# Side-chain changes in a minibinder against a YCII-related protein

Target, a YCII-related domain-containing protein from Alphaproteobacteria: MADKRFMYIYHGGSDMRQPETDEARNAEMARWQSWMDGIRDHIADEGAPAGKSHTVSRDGVAHDGGPNPVFGYTLVNATDIDEAIAMAKDCPMVLDGGSIEVCEAMQM

Starting minibinder, 71 residues: SMTEEEIEAEIKRLKKLLKKLEKDLRKFIEKAKKMPEGAFPKALMMAMRIVGVENRIDELERELRRLKAAR

The predicted pose of the binder on its target:
Amino acid sequence: MADKRFMYIYHGGSDMRQPETDEARNAEMARWQSWMDGIRDHIADEGAPAGKSHTVSRDGVAHDGGPNPVFGYTLVNATDIDEAIAMAKDCPMVLDGGSIEVCEAMQM
Amino acid sequence: SMTEEEIEAEIKRLKKLLKKLEKDLRKFIEKAKKMPEGAFPKALMMAMRIVGVENRIDELERELRRLKAAR
């Protein structure tokens, strides 16, 4: 069966925990690396961090990224949305109080 | 609660930190182009910290405007 491609769009909230010491940052990095390694065969593009979000709408530009700013993305291959969601549940972004928006990137 | 002077001082400190963090991320990304394996988690964490500092500055600037409007 052909895999489908899914976007993981990383979001953080204002209450998301962030590490405050070098030891905590190193531990968080190890958690991220372990998660990425566990899904390595599914990664189509490890992605990139995002700079500050800006939301453009009919009402103007919100320079604070709005209520749910984007921090980065990853592209994965999976059989279906359920598999993509299952892999996302263990991501440090989710466990630390942020979120991942999961949606199919329909290839044309 | 912070006074106007304390808020202004904190904004100044955070803007200096922000410039340093942005420079560090740009330098890390340039280095990661040569050795990209495993770089994404660190780059993401650095970017999240930058946005956190930006959000704190925005919050303090809003509070400063509120205090000035109340005079």

The target site combined a helix bearing Arg25, Met29, Trp32 and Met36, the strand residues Tyr10 and Phe71, and a loop stretch from Glu46 to Lys52. The binder met it with its second helix, from Phe40 to Asp58. All structures and binding effects here were computed, not measured, and may be mistaken. Each candidate was built from and compared with the current lead, initially the starting design.

## The start of helix 2 and neighbouring helix 1

G38L/P41F/A43N decreased predicted affinity. In the lead, binder Pro41 rested against target Trp32, binder Ala43 against target Pro49, and the binder's loop residue Gly38 grazed target Gln33. The candidate could not be placed reliably. Glycine and proline have unusual backbone preferences, so replacing both may have disturbed the turn into helix 2.

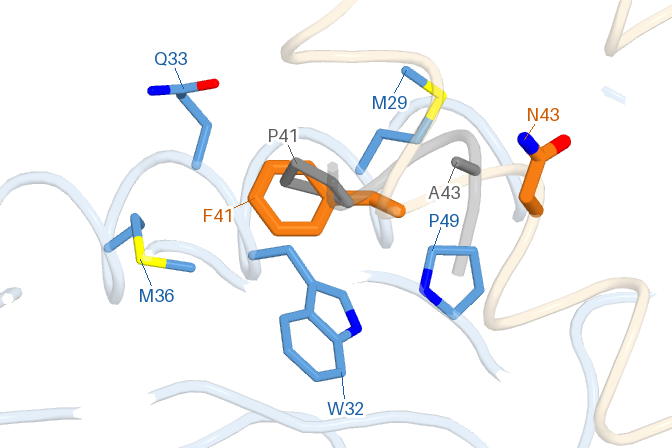
P41F and A43N, with old side chains in gray, new ones in orange, and target residues including Trp32, Gln33 and Pro49 in blue. Each close-up shows one of several predicted models, with close polar atoms joined by dashes; the text follows the consensus of the predictions, so the two can differ.

I29Y/F40W/P41M was inferior by the score. Binder Phe40 had lain among target Tyr10, Met36 and Glu46 through Pro49, while Ile29 on binder helix 1 only skimmed target Pro49. No dependable binding mode emerged. Crowding by larger side chains was plausible, but no single change could be blamed.

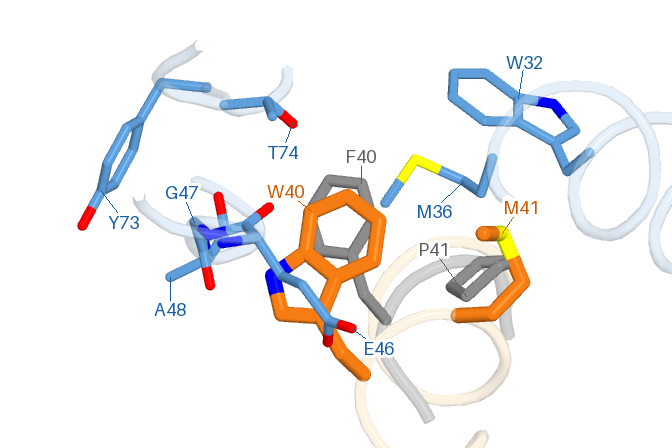
F40W and P41M near target Trp32, Met36, Glu46 and Tyr73.

R26E left predicted affinity about where it was, and was not kept. Neither arginine nor glutamate at this helix 1 position made lasting contact with the target, which probably explained the indifference to charge.

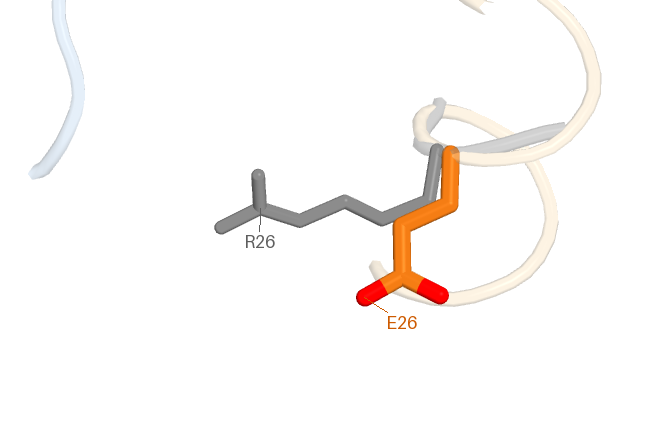
R26E, with no target residue close enough to draw.

K31E likewise scored level with the lead and was set aside. This charge reversal also lay on helix 1, without a stable target partner before or after.

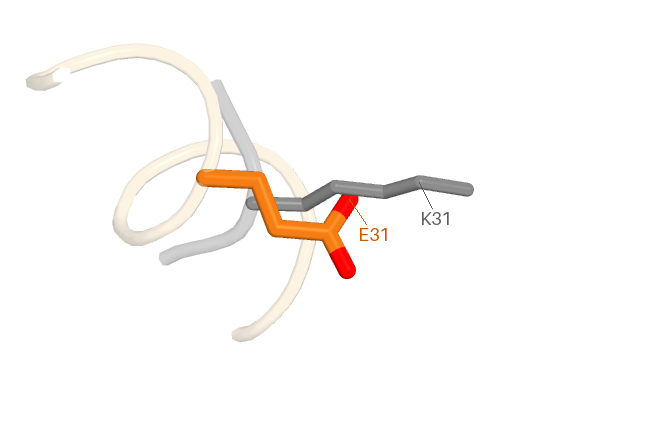
K31E on the binder, with no target residue in drawing range.

## The central face of helix 2

With L44E/A47I/M48L, predicted affinity decreased sharply. Binder Leu44 had nestled against target Trp32, Pro49 and Phe71. Binder Met48 had touched target Met16, Phe71 and Met93, with a backbone hydrogen bond to Gln18, and binder Ala47 had brushed target Pro49 and Ala50. The new complex was too uncertain to interpret. Burying a carboxylate among nonpolar rings was a likely cost, although that change was not isolated.

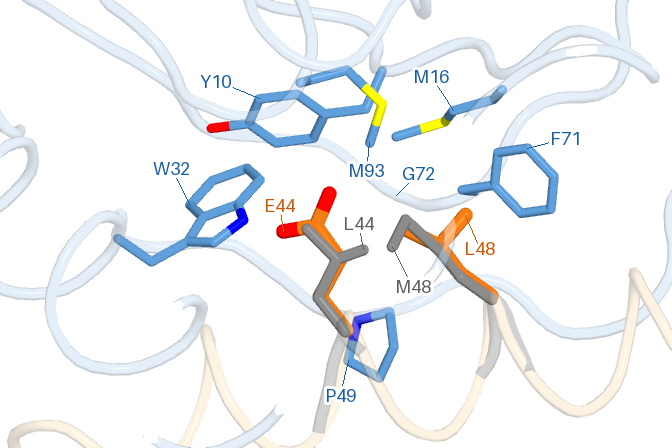
M48L and L44E laid onto the earlier design's pose, near target Met16, Trp32, Pro49 and Phe71.

R49H increased predicted affinity and became the current lead. Binder Arg49 had sat close to target Arg25, positive beside positive, whereas the shorter, mostly neutral histidine leaned on target Gln18. Relief of repulsion was the simplest reading. Nearby packing also rearranged, with binder Leu44 trading target Pro49 for Tyr10.

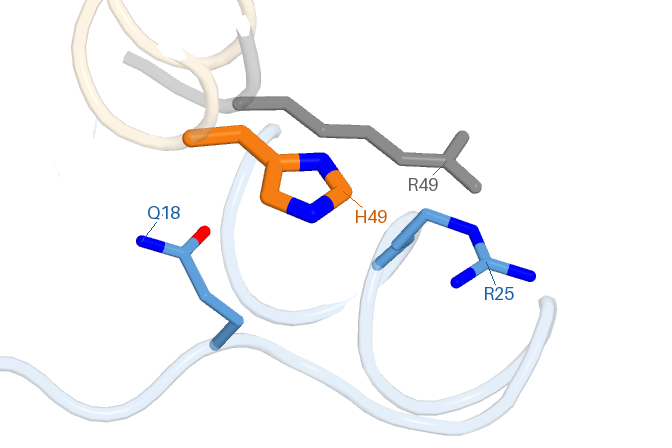
R49H beside target Gln18 and Arg25.

P41Y/A43W/A47F proved inferior by the score. Binder Tyr41 kept the proline's contacts with target Trp32 and Gln33, adding Met29 and a hydrogen bond to Gln33. Binder Trp43 stayed on target Pro49, and binder Phe47 exchanged target Phe71 for Ala50 and Gly51. The added contacts did not explain the decline; perhaps the rings were awkward to accommodate, or the helix start missed its proline.

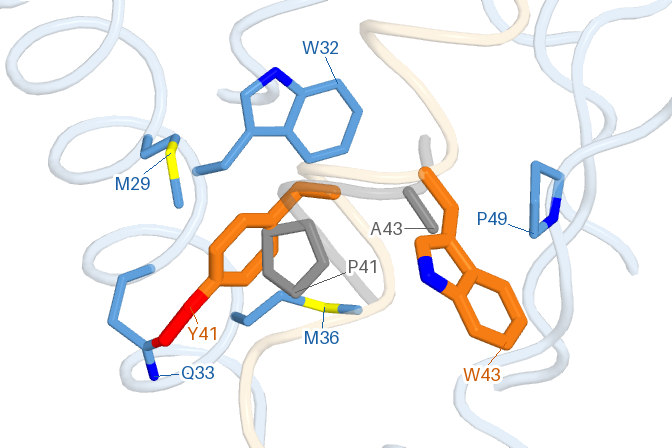
P41Y and A43W with target Met29, Trp32, Gln33 and Pro49.

V51A made no appreciable difference to predicted affinity, and valine stayed. The alanine scarcely reached target Pro69 and Phe71, which binder Val51 had contacted, suggesting that this packing contributed little.

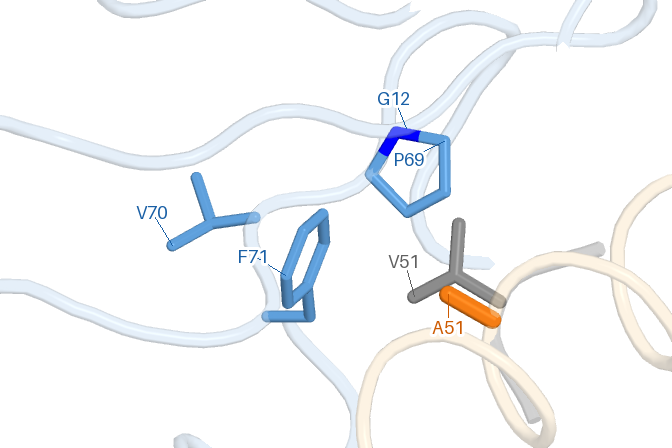
V51A near target Pro69, Val70 and Phe71.

F40M was superior by the score and joined His49 in the current lead. The methionine still lay along target Glu46, Gly47 and Ala48, but gave up the ring's contacts with Met36 and Pro49. A flexible side chain may have fitted this loop more comfortably, though the contacts alone did not account for the gain.

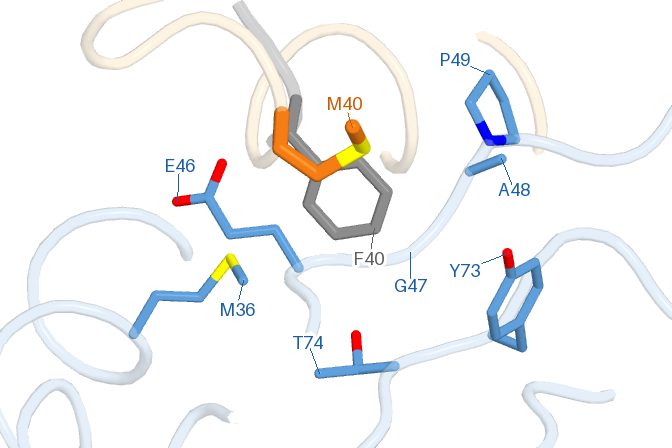
F40M beside target Met36 and the Glu46 to Pro49 stretch.

Predicted affinity decreased with A47L. Leucine touched the same target residues as alanine, Pro49 and Phe71. Elsewhere, binder Gly38 gained a backbone hydrogen bond to target Glu46, while binder Val51 and Asn55 left target Pro69. The extra bulk may have tilted the helix.

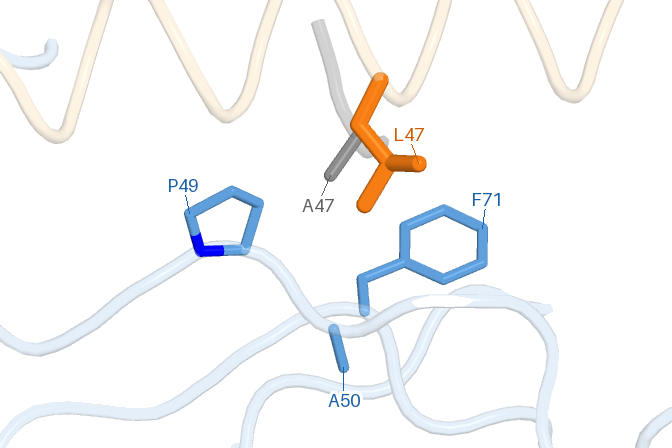
A47L against target Pro49, Ala50 and Phe71.

## Along the target loop, from Lys52 to Glu46

E54F came out inferior by the score. Binder Glu54 had made only glancing contact with target Lys52, and the phenylalanine settled against that lysine. The closer packing may not have repaid the loss of a well-solvated acid near a positive charge.

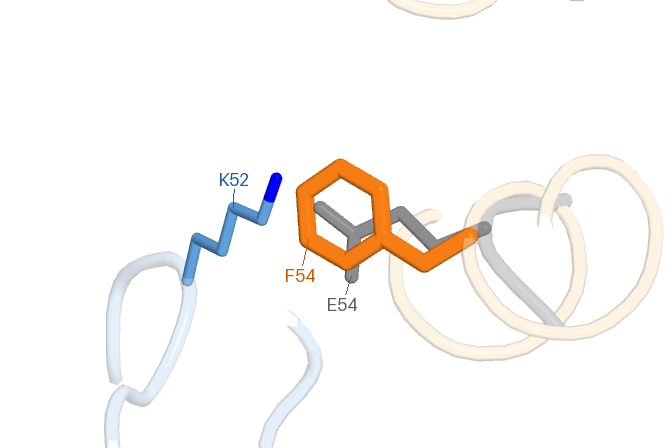
E54F next to target Lys52.

P41Y/A43M/M45R brought a large decrease in predicted affinity. In the lead, binder Pro41 fitted against target Trp32, Gln33 and Met36, binder Ala43 against target Pro49, and binder Met45 against target Glu28 and Met29. The candidate had no trustworthy placement, so the cause remained open, although it again enlarged binder positions 41 and 43 together.

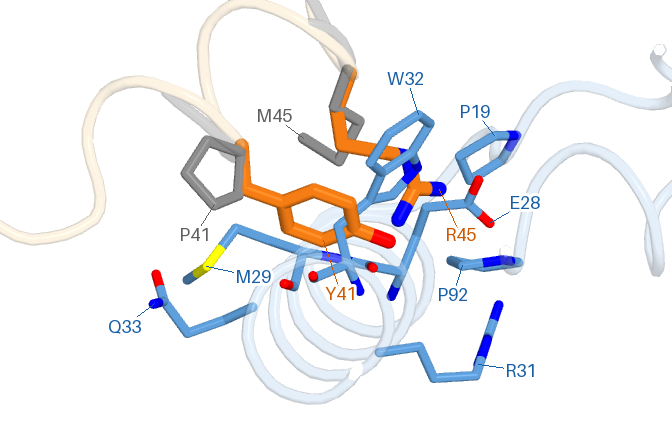
P41Y and M45R laid onto the earlier design's pose, near target Glu28, Met29, Trp32 and Gln33.

M40E was far inferior by the score. The glutamate lost methionine's contacts with target Gly47 and Ala48 and sat against target Glu46. Repulsion between the acids, together with lost nonpolar packing, probably made this single change so costly.

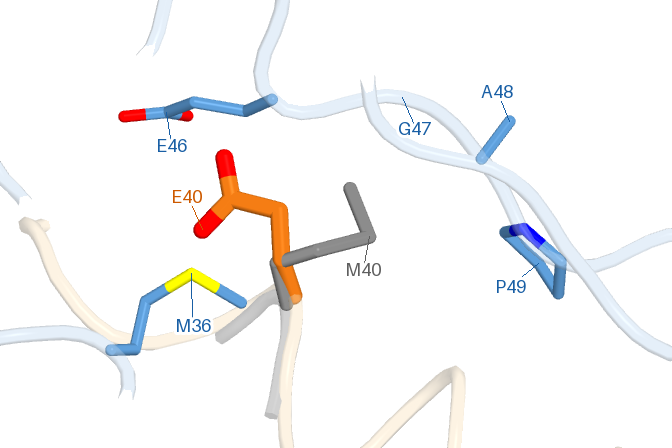
M40E beside target Glu46, Gly47 and Ala48.

For P41R/K42E/L44F, predicted affinity decreased steeply. The changes replaced binder Pro41 on the target helix, binder Lys42 against target Met29, and binder Leu44 against target Tyr10 and Trp32. Both binder residues flanking that tryptophan were thus altered at once, but with no reliable model of the complex their effects could not be traced.

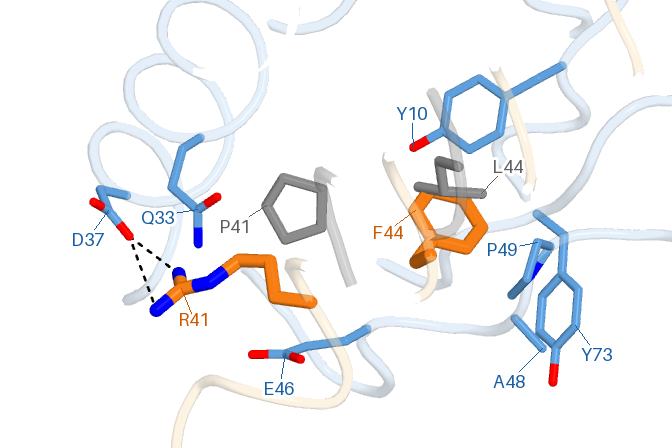
L44F and P41R with target Tyr10, Gln33, Asp37 and Pro49.

L44F/M48R/N55D was inferior to the lead by the score. Binder Phe44 added contacts with target Ala48 and Pro49. Binder Arg48 left target Phe71, forming a salt bridge with Glu28 and a hydrogen bond to the Arg17 backbone. Binder Asp55 lost target Pro69 and only just reached Gly13 and Ser14. The new polar bonds may not have covered the cost of stripping water from arginine and losing nonpolar contact.

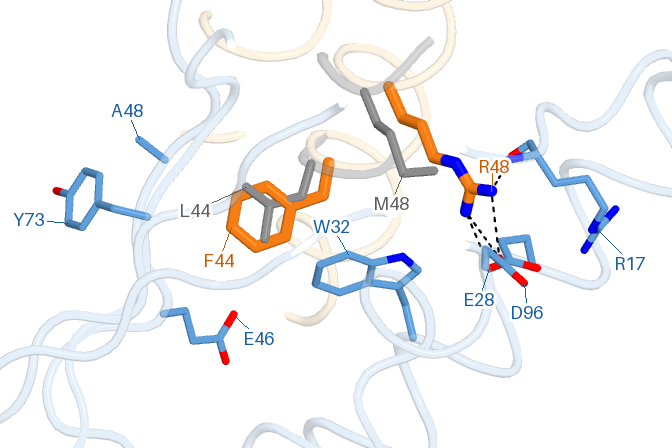
L44F and M48R with target Arg17, Glu28, Trp32 and Ala48.

M40Q/K42G/L44V greatly decreased predicted affinity. It replaced the binder side chains that had met the target's Glu46 loop, Met29 and Tyr10/Trp32 pair, respectively, and no convincing bound arrangement resulted. Glutamine is more polar than methionine, and glycine and valine are poorer helix formers than the residues they replaced, so both packing and helix stability could have suffered.

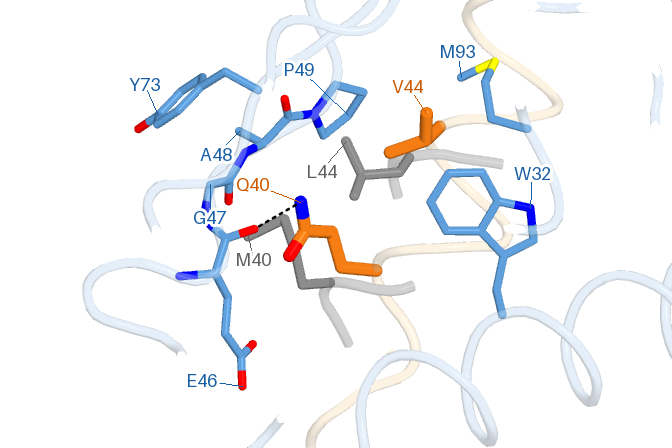
L44V and M40Q near target Trp32, Glu46, Ala48 and Pro49.

## The binder's connecting loop and its neighbours

L25F/E37F/M40F increased predicted affinity by a wide margin and became the current lead. Binder Glu37 had lacked a steady partner, but Phe37 reached from the loop to target Met36, Arg40, Ile43 and Glu46, where even the charged side chains have carbon stems that a ring can lie against. Binder Phe25 firmed up a marginal contact with target Pro49, and binder Phe40 spanned target Tyr10, Trp32, Met36 and Glu46 through Pro49.

The binder also shifted on the target, and the backbone of its Gly38, Ala39 and Phe40 hydrogen-bonded to target Glu46. This candidate alone could not divide the credit among its changes.

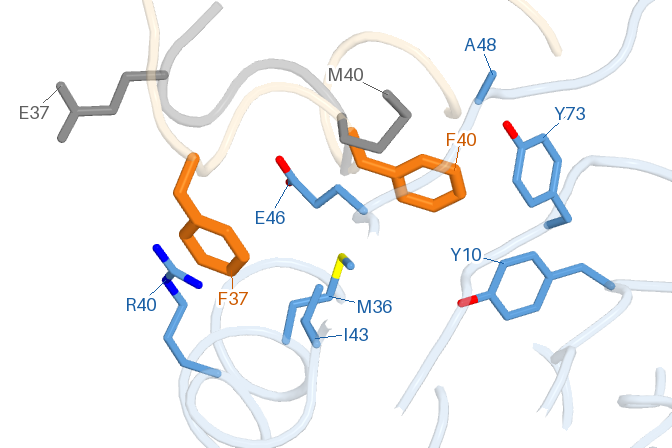
M40F and E37F with target Tyr10, Met36, Arg40, Ile43 and Glu46.

F37E was much inferior by the score. Glutamate held none of the ring's contacts, binder Gly38 and Ala39 lost their hydrogen bonds to target Glu46, and binder Phe40 parted from target Trp32. This reversal isolated binder Phe37 as a major contributor, probably because it both covered a nonpolar patch and seated the loop backbone.

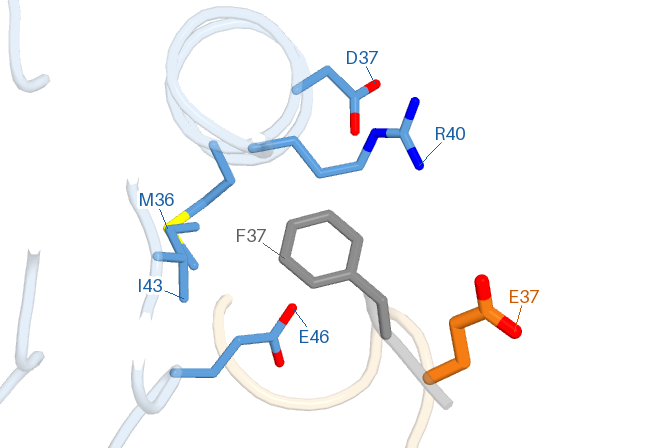
F37E near target Met36, Arg40, Ile43 and Glu46.

F40L/L44I/E54D decreased predicted affinity. Binder Leu40 kept the backbone hydrogen bond to target Glu46 but lost Tyr10, Trp32, Met36 and Gly47. Binder Ile44 retained leucine's partners and added target Tyr10, and binder Asp54 formed a salt bridge with target Lys52. Thinner packing at binder position 40 may have outweighed those gains, though the changes were not separated.

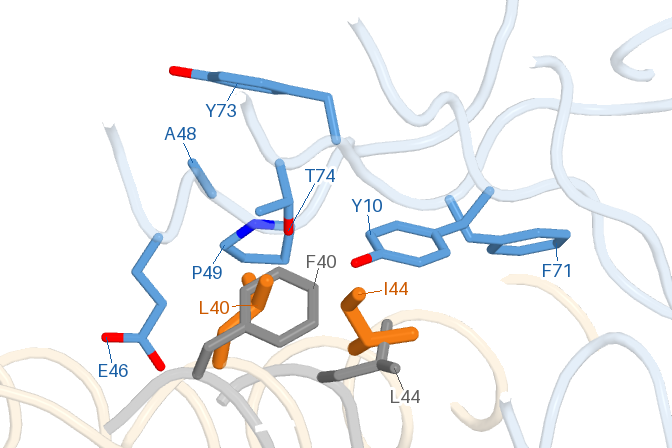
F40L and L44I with target Tyr10, Glu46, Pro49 and Phe71.

## The interface as a whole

The best design overall carried L25F/E37F/R49H relative to the start. It was far superior to the start by the score, and its interface was predicted with confidence.

Its sequence: SMTEEEIEAEIKRLKKLLKKLEKDFRKFIEKAKKMPFGAFPKALMMAMHIVGVENRIDELERELRRLKAAR

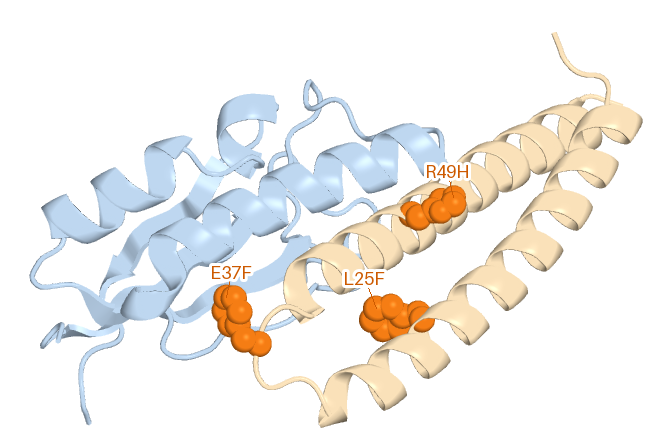
The whole final complex, with the target in pale blue, the binder in pale orange, and side chains that differ from the start as orange spheres.

The predictions favored an aromatic ring at binder position 37, against target Met36, Arg40 and Ile43, with the following backbone bonded to target Glu46. Binder position 40 did best with a sizeable nonpolar side chain: methionine beat phenylalanine in the only direct comparison, but was never tried alongside Phe37. Near target Arg25, histidine was preferred to arginine at binder position 49. Binder Pro41, Leu44 and Met48 covered the surface around target Trp32 and Phe71, and every candidate replacing them lost ground, though always with other changes present.

The predictions disfavored an acid at binder position 37 or 40, near target Glu46, as well as phenylalanine at 54 and extra bulk at Ala47. The same may have held for bulk at binder Ala43, which was only changed in combinations. Charge reversals at binder positions 26 and 31 and trimming of Val51 mattered little. Added hydrogen bonds or salt bridges did not raise predicted affinity in candidates that also replaced the central Pro41 or Leu44.